The target is a bacterial DUF2132 domain-containing protein, or possibly one domain of it: MYNQDPQHGITLEKMLTDLVDHFGWEELARRIPIKCFSNDPSIKSSLTFLRRTPWARAQVEQLDARMRR

The starting design is a 92-residue minibinder: SEEEKETEEILKDIIDNLEDVKKALKEAKAKGDLERVRNILPFVVSLYNQLKKEIAKKFPGFSKKNKKLAREVIKLLKEIIKEAKEILEKNQ

Predicted starting complex, target first:
Amino acid sequence: MYNQDPQHGITLEKMLTDLVDHFGWEELARRIPIKCFSNDPSIKSSLTFLRRTPWARAQVEQLDARMRR
Amino acid sequence: SEEEKETEEILKDIIDNLEDVKKALKEAKAKGDLERVRNILPFVVSLYNQLKKEIAKKFPGFSKKNKKLAREVIKLLKEIIKEAKEILEKNQ
């Protein structure tokens, strides 16, 4: 499930942007408690972390999937 | 090898985040912030289920160092889940 997809970085940015638009940073950090969502959060810094961190990216993907229902 | 170094970095990153989650759980317990605990528990359960599968597949090929780190990841997850469940059961 968490293998590199050649287009994942593009899809990841949209997933993160949509999650932030929907929940806001505070609620996102409550649902996925990782530092990049609570400590001076931004799309850019969070994408940098998520692109290097498969386990965190998977949590974002799971939350995005639930939101899109 | 390069793959071993990448795996080591990933496992250490997970451990660092779980230590932060453990600290957040202790803080939530002290404050009586049950909503925070209710958010922590499903996150760590989901992560545990995900990582247990991924680690089990790769574990035989891990270096001794990475096997030790992987065991620490699983240990931390189990500890946090147990503590979070106990907090919620006590206050439910």

The site combines a greasy patch (the target's Ile32, Pro33, Ile34, Pro54 and Trp55) with charged and polar side chains, including Arg30, Lys35, Gln59 and Gln62. The binder meets it with its first two helices. Helix 1 lays Ile14 and Asn17 against the target's Trp55 and pairs Asp20 with its Lys35. Helix 2 sets Phe43 against the target's Ile32 and Pro33, and hydrogen-bonds to the glutamines through Ser46 and Gln50.

All structures and binding outcomes here are computed, not measured. Each design is made from, and compared with, the best one so far, called the parent sequence.

The first design combines Ile10Gly and Asn39Phe, and is predicted to bind better. In helix 1, glycine gives up the isoleucine's contact with the target's Pro54. In helix 2, the asparagine lay against only the target's Arg30, while the phenylalanine reaches Arg31 too. An aromatic ring is a good partner for arginine's long stem and flat tip, so this may be the source of the gain, though the edits are not tested apart. Both are carried forward.

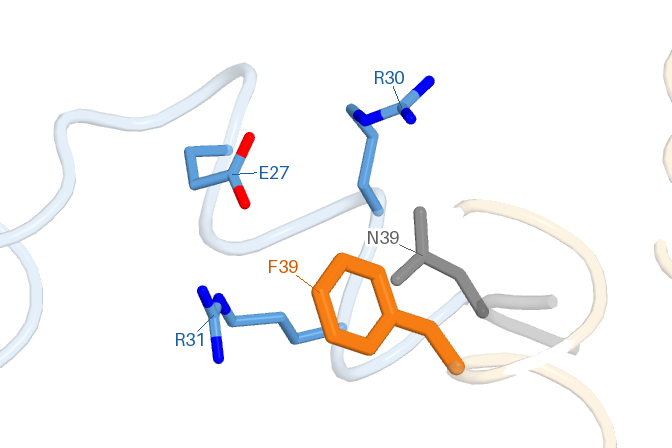
Asn39Phe beside the target's Glu27, Arg30 and Arg31, with the old side chain in gray, the new one in orange and target residues in blue. In every panel, a dashed line is a polar contact in that particular model; the discussion ignores those that don't recur across predictions.

Glu35Ala, Arg36Leu and Phe43Leu, all in helix 2, are expected to reduce affinity sharply. The binder's Glu35 only grazed the target's Arg30, Arg36 lay against it despite their like charges, and Phe43 spread across the target's Ile32, Pro33, Ile34, Trp55 and Gln59. The variant cannot be placed reliably, so its contacts are unknown. Shrinking such a central ring is a plausible cause.

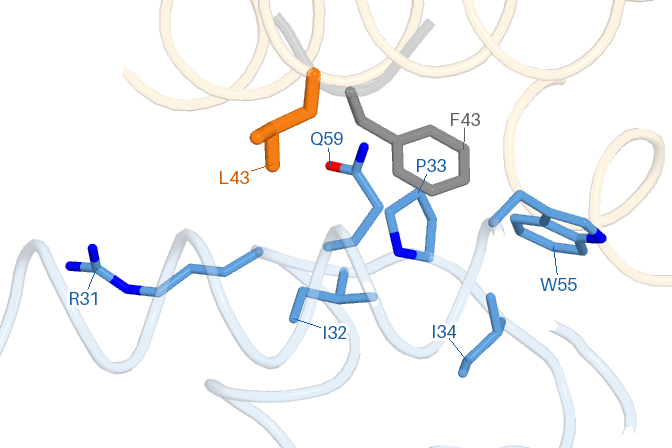
Phe43Leu among the target's Ile32, Pro33, Ile34, Trp55 and Gln59.

A design with Asp33Glu, Arg36Leu and Leu47Pro ranks far lower. In the parent sequence, the binder's loop residue Asp33 forms a salt bridge with the target's Arg30, Arg36 rests on that same arginine, and Leu47 lies against the target's Trp55. Again no dependable binding position emerges. Proline lacks the backbone hydrogen that a helix needs, so it may distort helix 2, although the other edits could contribute.

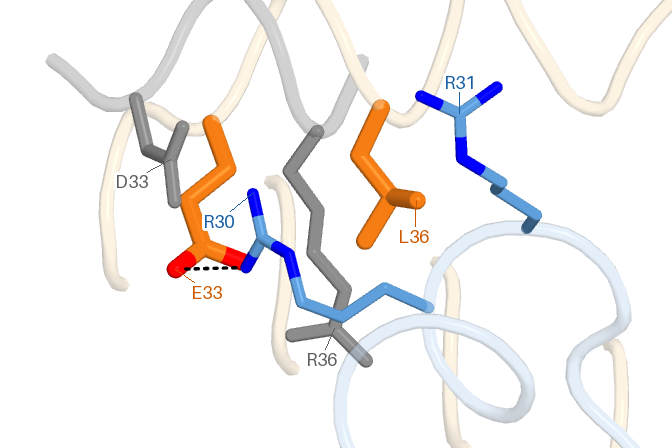
Arg36Leu and Asp33Glu near the target's Arg30 and Arg31.

Asp13Ser and Ala24Leu, both in helix 1, are expected to enhance affinity. Neither original residue had a lasting contact with the target. The serine now hydrogen-bonds to the target's Trp55 and the leucine brushes its Pro33, while the binder's Asn17 slips off the target's Ile34. A small, neutral side chain may suit the edge of the tryptophan better than a charged one. The pair joins the parent sequence.

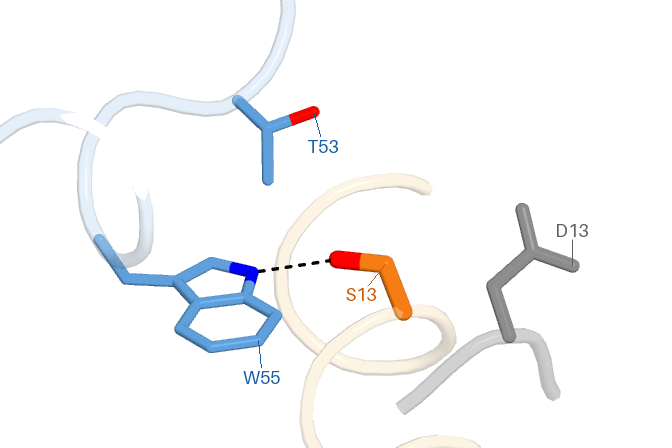
Asp13Ser next to the target's Thr53 and Trp55.

Together, Asn17His, Arg36His and Lys67Arg are predicted to be very damaging. The binder's Asn17 hydrogen-bonded to the backbone of the target's Pro33. Histidine keeps the contact with the target's Trp55 and adds Phe49, but loses that bond, which may be the costly part. His36 still rests on the target's Arg30, which gains a salt bridge to the binder's Asp33. Position 67, in helix 3, stays clear of the target.

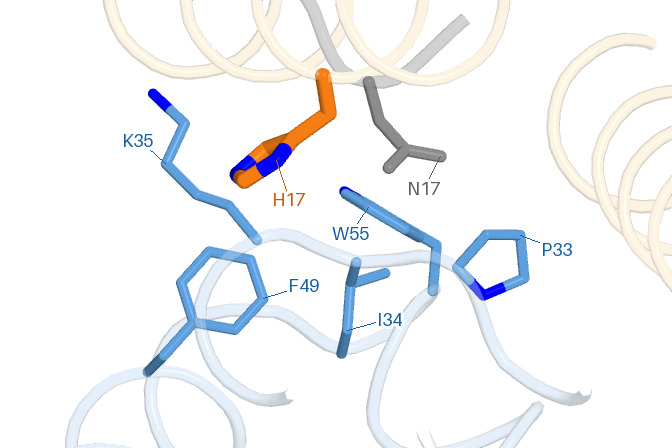
Asn17His with the target's Pro33, Ile34, Phe49 and Trp55.

With Ser13Trp and Arg36Asp, the binder is predicted to bind much worse. These replace a serine that hydrogen-bonded to the target's Trp55 and an arginine that lay along its Arg30, and the resulting complex is too uncertain to read. Tryptophan may be too bulky for the serine's place, and aspartate is both short and poor at supporting a helix.

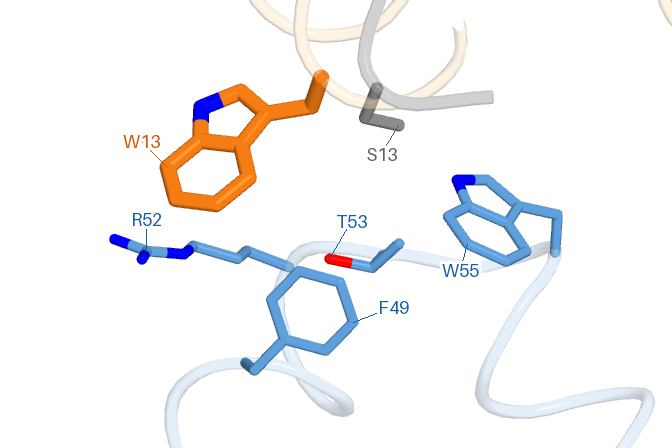
Ser13Trp near the target's Phe49, Arg52, Thr53 and Trp55.

Phe39Met and Gln50Arg, in helix 2, are expected to hurt. Methionine reaches the target's Arg30 and Arg31 as phenylalanine did, but offers no flat ring for them to lie on. The binder's Gln50 lightly touched the target's Pro54, Trp55, Ala58 and Gln59, whereas arginine settles on Ala58 alone. Either change could outweigh the renewed contact between the binder's Asn17 and the target's Ile34.

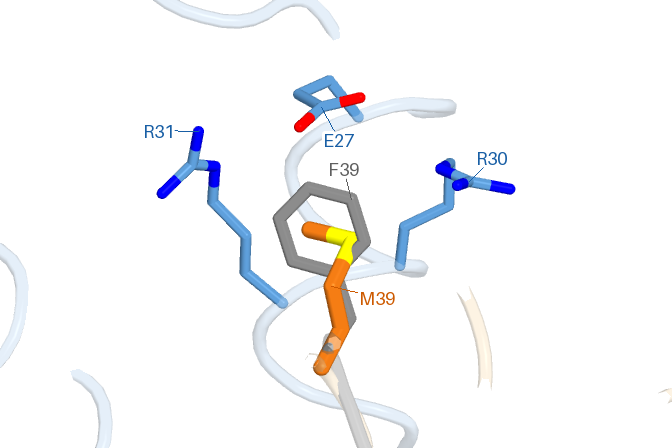
Phe39Met beside the target's Glu27, Arg30 and Arg31.

The design carrying Leu24Phe and Arg36Glu ranks far below the parent sequence. Phenylalanine loses the leucine's light touch on the target's Pro33, and glutamate trades the arginine's packing against the target's Arg30 for a salt bridge to it. These contacts do not explain so large a drop, but they show that pairing opposite charges does not guarantee a better prediction.

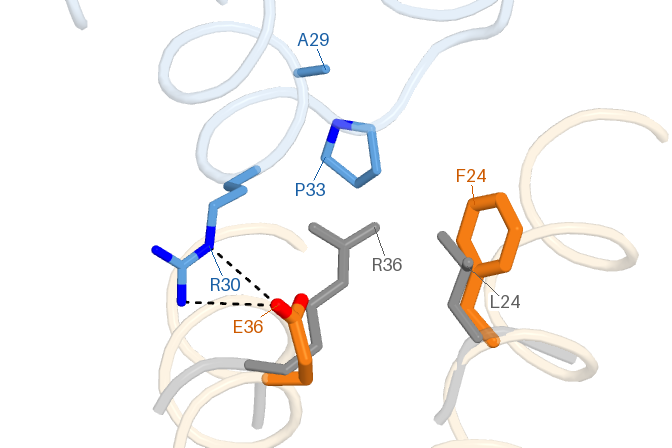
Arg36Glu and Leu24Phe with the target's Ala29, Arg30 and Pro33.

Phe39Leu with Phe43Leu is predicted to be severely damaging. The binder's Phe39 covered the target's Arg30 and Arg31, and Phe43 covered its Ile32, Pro33 and Gln59. With both rings gone from helix 2, the model finds no convincing way to dock the binder. Leucine is still hydrophobic, which suggests that size and flatness matter on this face too.

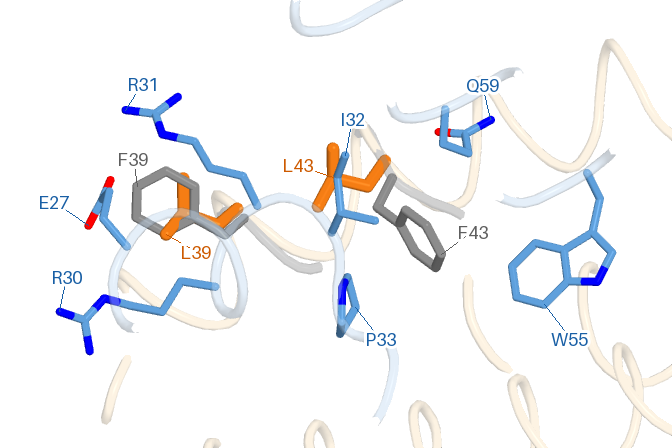
Phe43Leu and Phe39Leu, laid onto the parent sequence's pose, with the target's Arg30, Arg31, Ile32, Pro33, Trp55 and Gln59.

Arg36His, Pro42Glu and Phe62Leu are predicted to be advantageous. His36 stays against the target's Arg30, and being mostly neutral, it probably eases the repulsion there. The binder's Asp33 forms a salt bridge with that arginine, and its Asn17 returns to the target's Ile34. Pro42 had no regular partner, but glutamate pairs with the target's Arg66 and may also steady helix 2. The binder's position 62, in a loop, remains off the interface.

All three edits are kept, with the credit undivided. Their success suggests that His36 was not the main problem when it appeared alongside Asn17His.

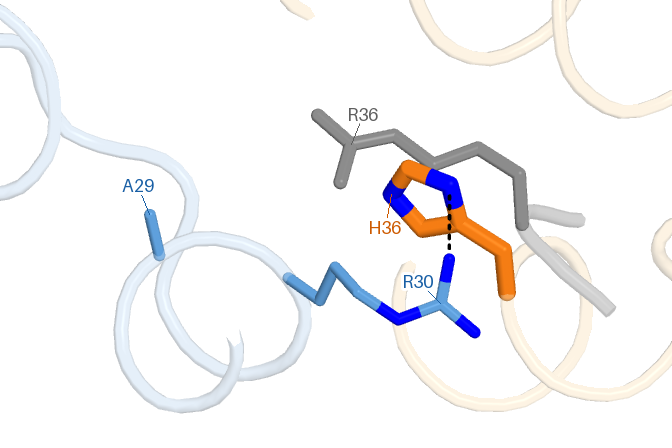
Arg36His next to the target's Ala29 and Arg30.

A design with Lys12Arg, Asn17His and Ser63Thr ranks lower. The binder's positions 12 and 63 have no stable contact before or after. His17 keeps the packing on the target's Ile34 and Trp55 but lacks the backbone bond to its Pro33. The binder's Asp16 also loses a salt bridge to the target's Lys35, and its Val21 leaves Pro33, as though the larger ring nudges helix 1 out of place.

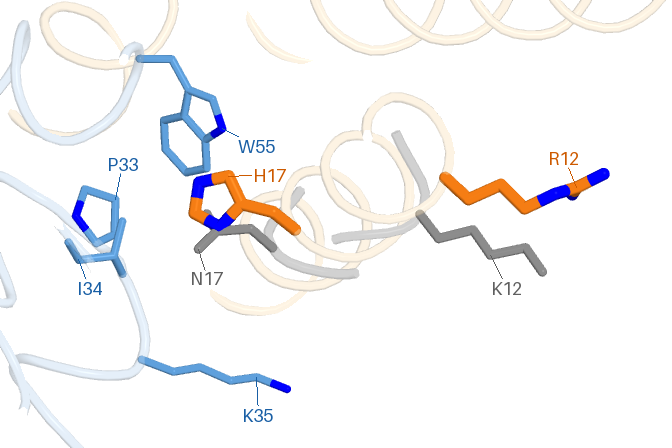
Asn17His and Lys12Arg, with the target's Pro33, Ile34, Lys35 and Trp55.

Pairing Asn17His with Glu27Lys is expected to reduce affinity. The charge reversal in helix 1 neither makes nor breaks a direct contact. Histidine again lies on the target's Ile34 and Trp55 without bonding to Pro33, and the binder's Asp16 and Val21 again lose their partners. The same losses with a different companion edit point toward position 17.

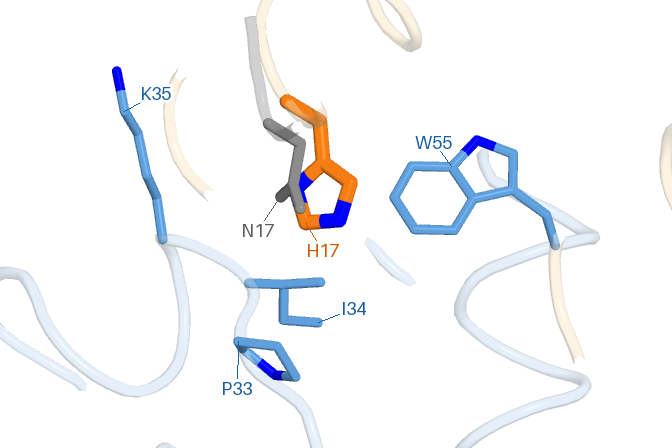
Asn17His among the target's Pro33, Ile34, Lys35 and Trp55.

Asn17His, Ile40Leu and Gln92Ala give a design predicted to bind worse. In helix 2, Leu40 reaches the target's Pro33, which isoleucine did not, while the binder's last residue stays out of contact. His17 retains its packing but forfeits the hydrogen bond. The extra hydrophobic contact seemingly cannot make up for it.

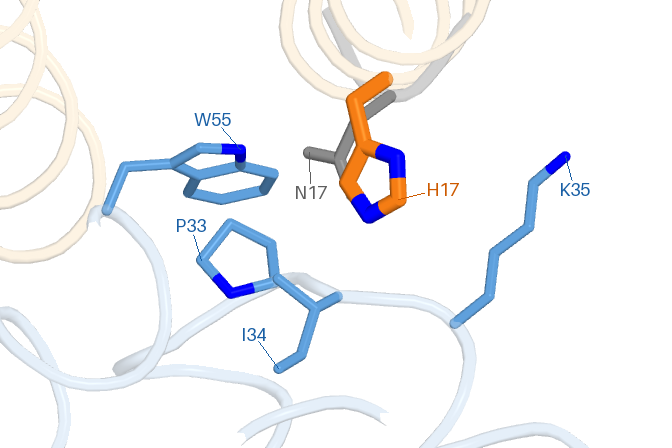
Asn17His with the target's Pro33, Ile34, Lys35 and Trp55 around it.

Gly32Lys and Lys52Leu are predicted to be tolerated, ranking about level with the parent sequence. One lies in a binder loop and the other in helix 2, and neither position engages the target with its old or new residue. That fits the unchanged outcome, and the edits are not kept.

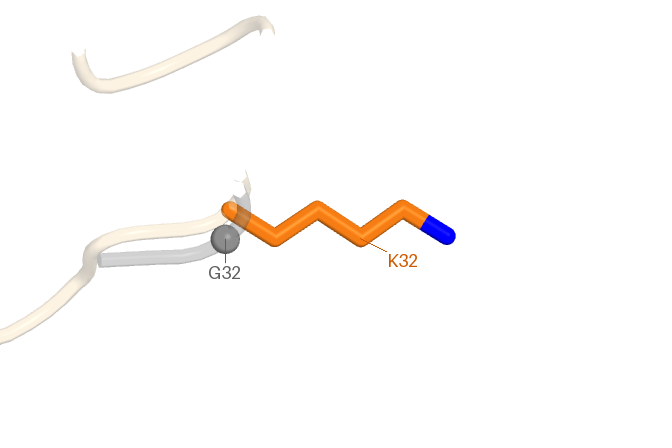
Gly32Lys, with no target residue close enough to be drawn.

The combination of Asn17His and Leu34Met is expected to hurt. The binder's position 34, in helix 2, makes no sustained contact as either residue. His17 holds on to the target's Trp55 but loses Ile34 and the bond to Pro33, and the binder's Asp16 parts from the target's Lys35. Histidine here is never tested alone, but every design containing it lacks the backbone bond and ranks lower.

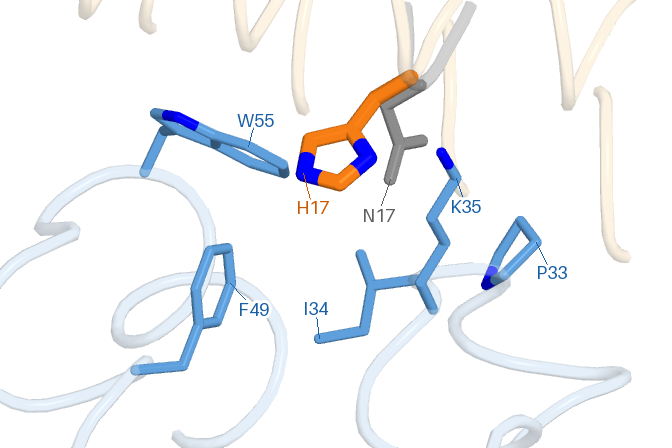
Asn17His near the target's Pro33, Ile34, Lys35, Phe49 and Trp55.

Asp20Ser, Ser46Gln and Leu47Phe together rank lower. In helix 1, serine turns a salt bridge with the target's Lys35 into a glancing contact. In helix 2, the longer Gln46 hydrogen-bonds to the target's Arg66 instead of its Gln59 and Gln62, while Phe47 stays on its Trp55. The binder's Ser13 recovers a bond to Trp55 that had lapsed in the parent sequence, and Asn17 loses the target's Ile34. The surrendered polar pairings are a likely cost.

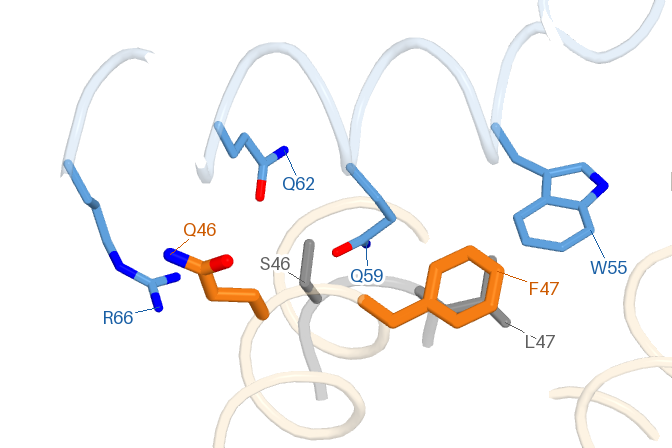
Ser46Gln and Leu47Phe facing the target's Trp55, Gln59, Gln62 and Arg66.

Ile14Phe and Asp16Ala, in helix 1, are predicted to be damaging. Phenylalanine lies against the target's Trp55 just as isoleucine did, gaining no new partner for its bulk. Alanine cannot keep the aspartate's salt bridge to the target's Lys35, and the binder's Glu42 loses its link to the target's Arg66. The missing charge pairs may account for the decline.

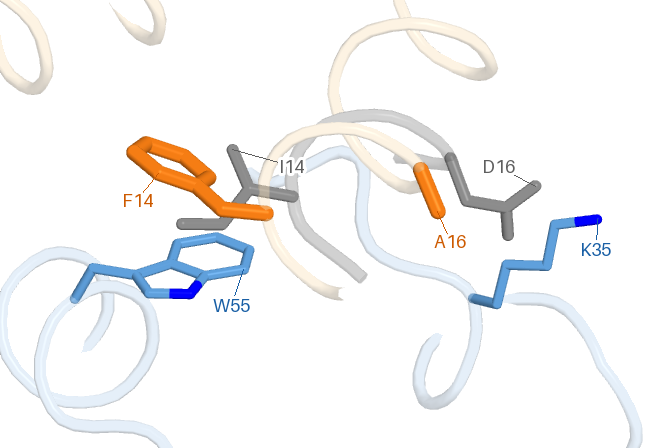
Ile14Phe and Asp16Ala beside the target's Lys35 and Trp55.

The best design overall carries Ile10Gly, Asp13Ser, Ala24Leu, Arg36His, Asn39Phe, Pro42Glu and Phe62Leu. It is predicted to bind far better than the starting design, with a confidently modelled interface.

Its sequence is: SEEEKETEEGLKSIIDNLEDVKKLLKEAKAKGDLEHVRFILEFVVSLYNQLKKEIAKKFPGLSKKNKKLAREVIKLLKEIIKEAKEILEKNQ

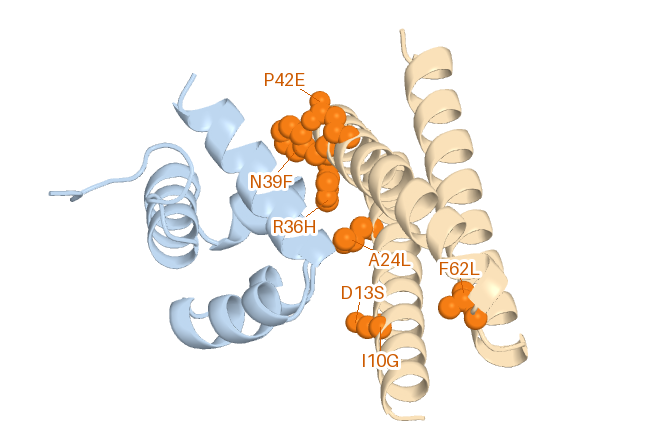
The whole final complex, with the target in pale blue, the binder in pale orange and side chains that differ from the start as orange spheres.

For this target, the predictions favor a hydrophobic center with aromatic rings on helix 2. The binder's Phe43 covers the target's Ile32, Pro33, Trp55 and Gln59, and Phe39 lies against its Arg30 and Arg31. The binder's Ile14, Leu47 and Gln50 surround the target's Trp55, while Val21 rests on its Pro33.

They also favor compact polar side chains where the fit appears close: asparagine at binder position 17 to bond with the backbone of the target's Pro33, and serine at 46 for its Gln59 and Gln62. Around the rim, acidic residues meet the target's positive charges, with the binder's Asp16 and Asp20 at Lys35, Asp33 at Arg30 and Glu42 at Arg66. The target's Arg30 also takes a mostly neutral histidine at binder position 36.

The changes to avoid are less certain, because edits always came in groups. The predictions argue most consistently against histidine at binder position 17, replacing the rings at 39 and 43, and leucine or an acid at 36. They also caution against proline at 47, tryptophan at 13, and removing the acids that face the target's Lys35.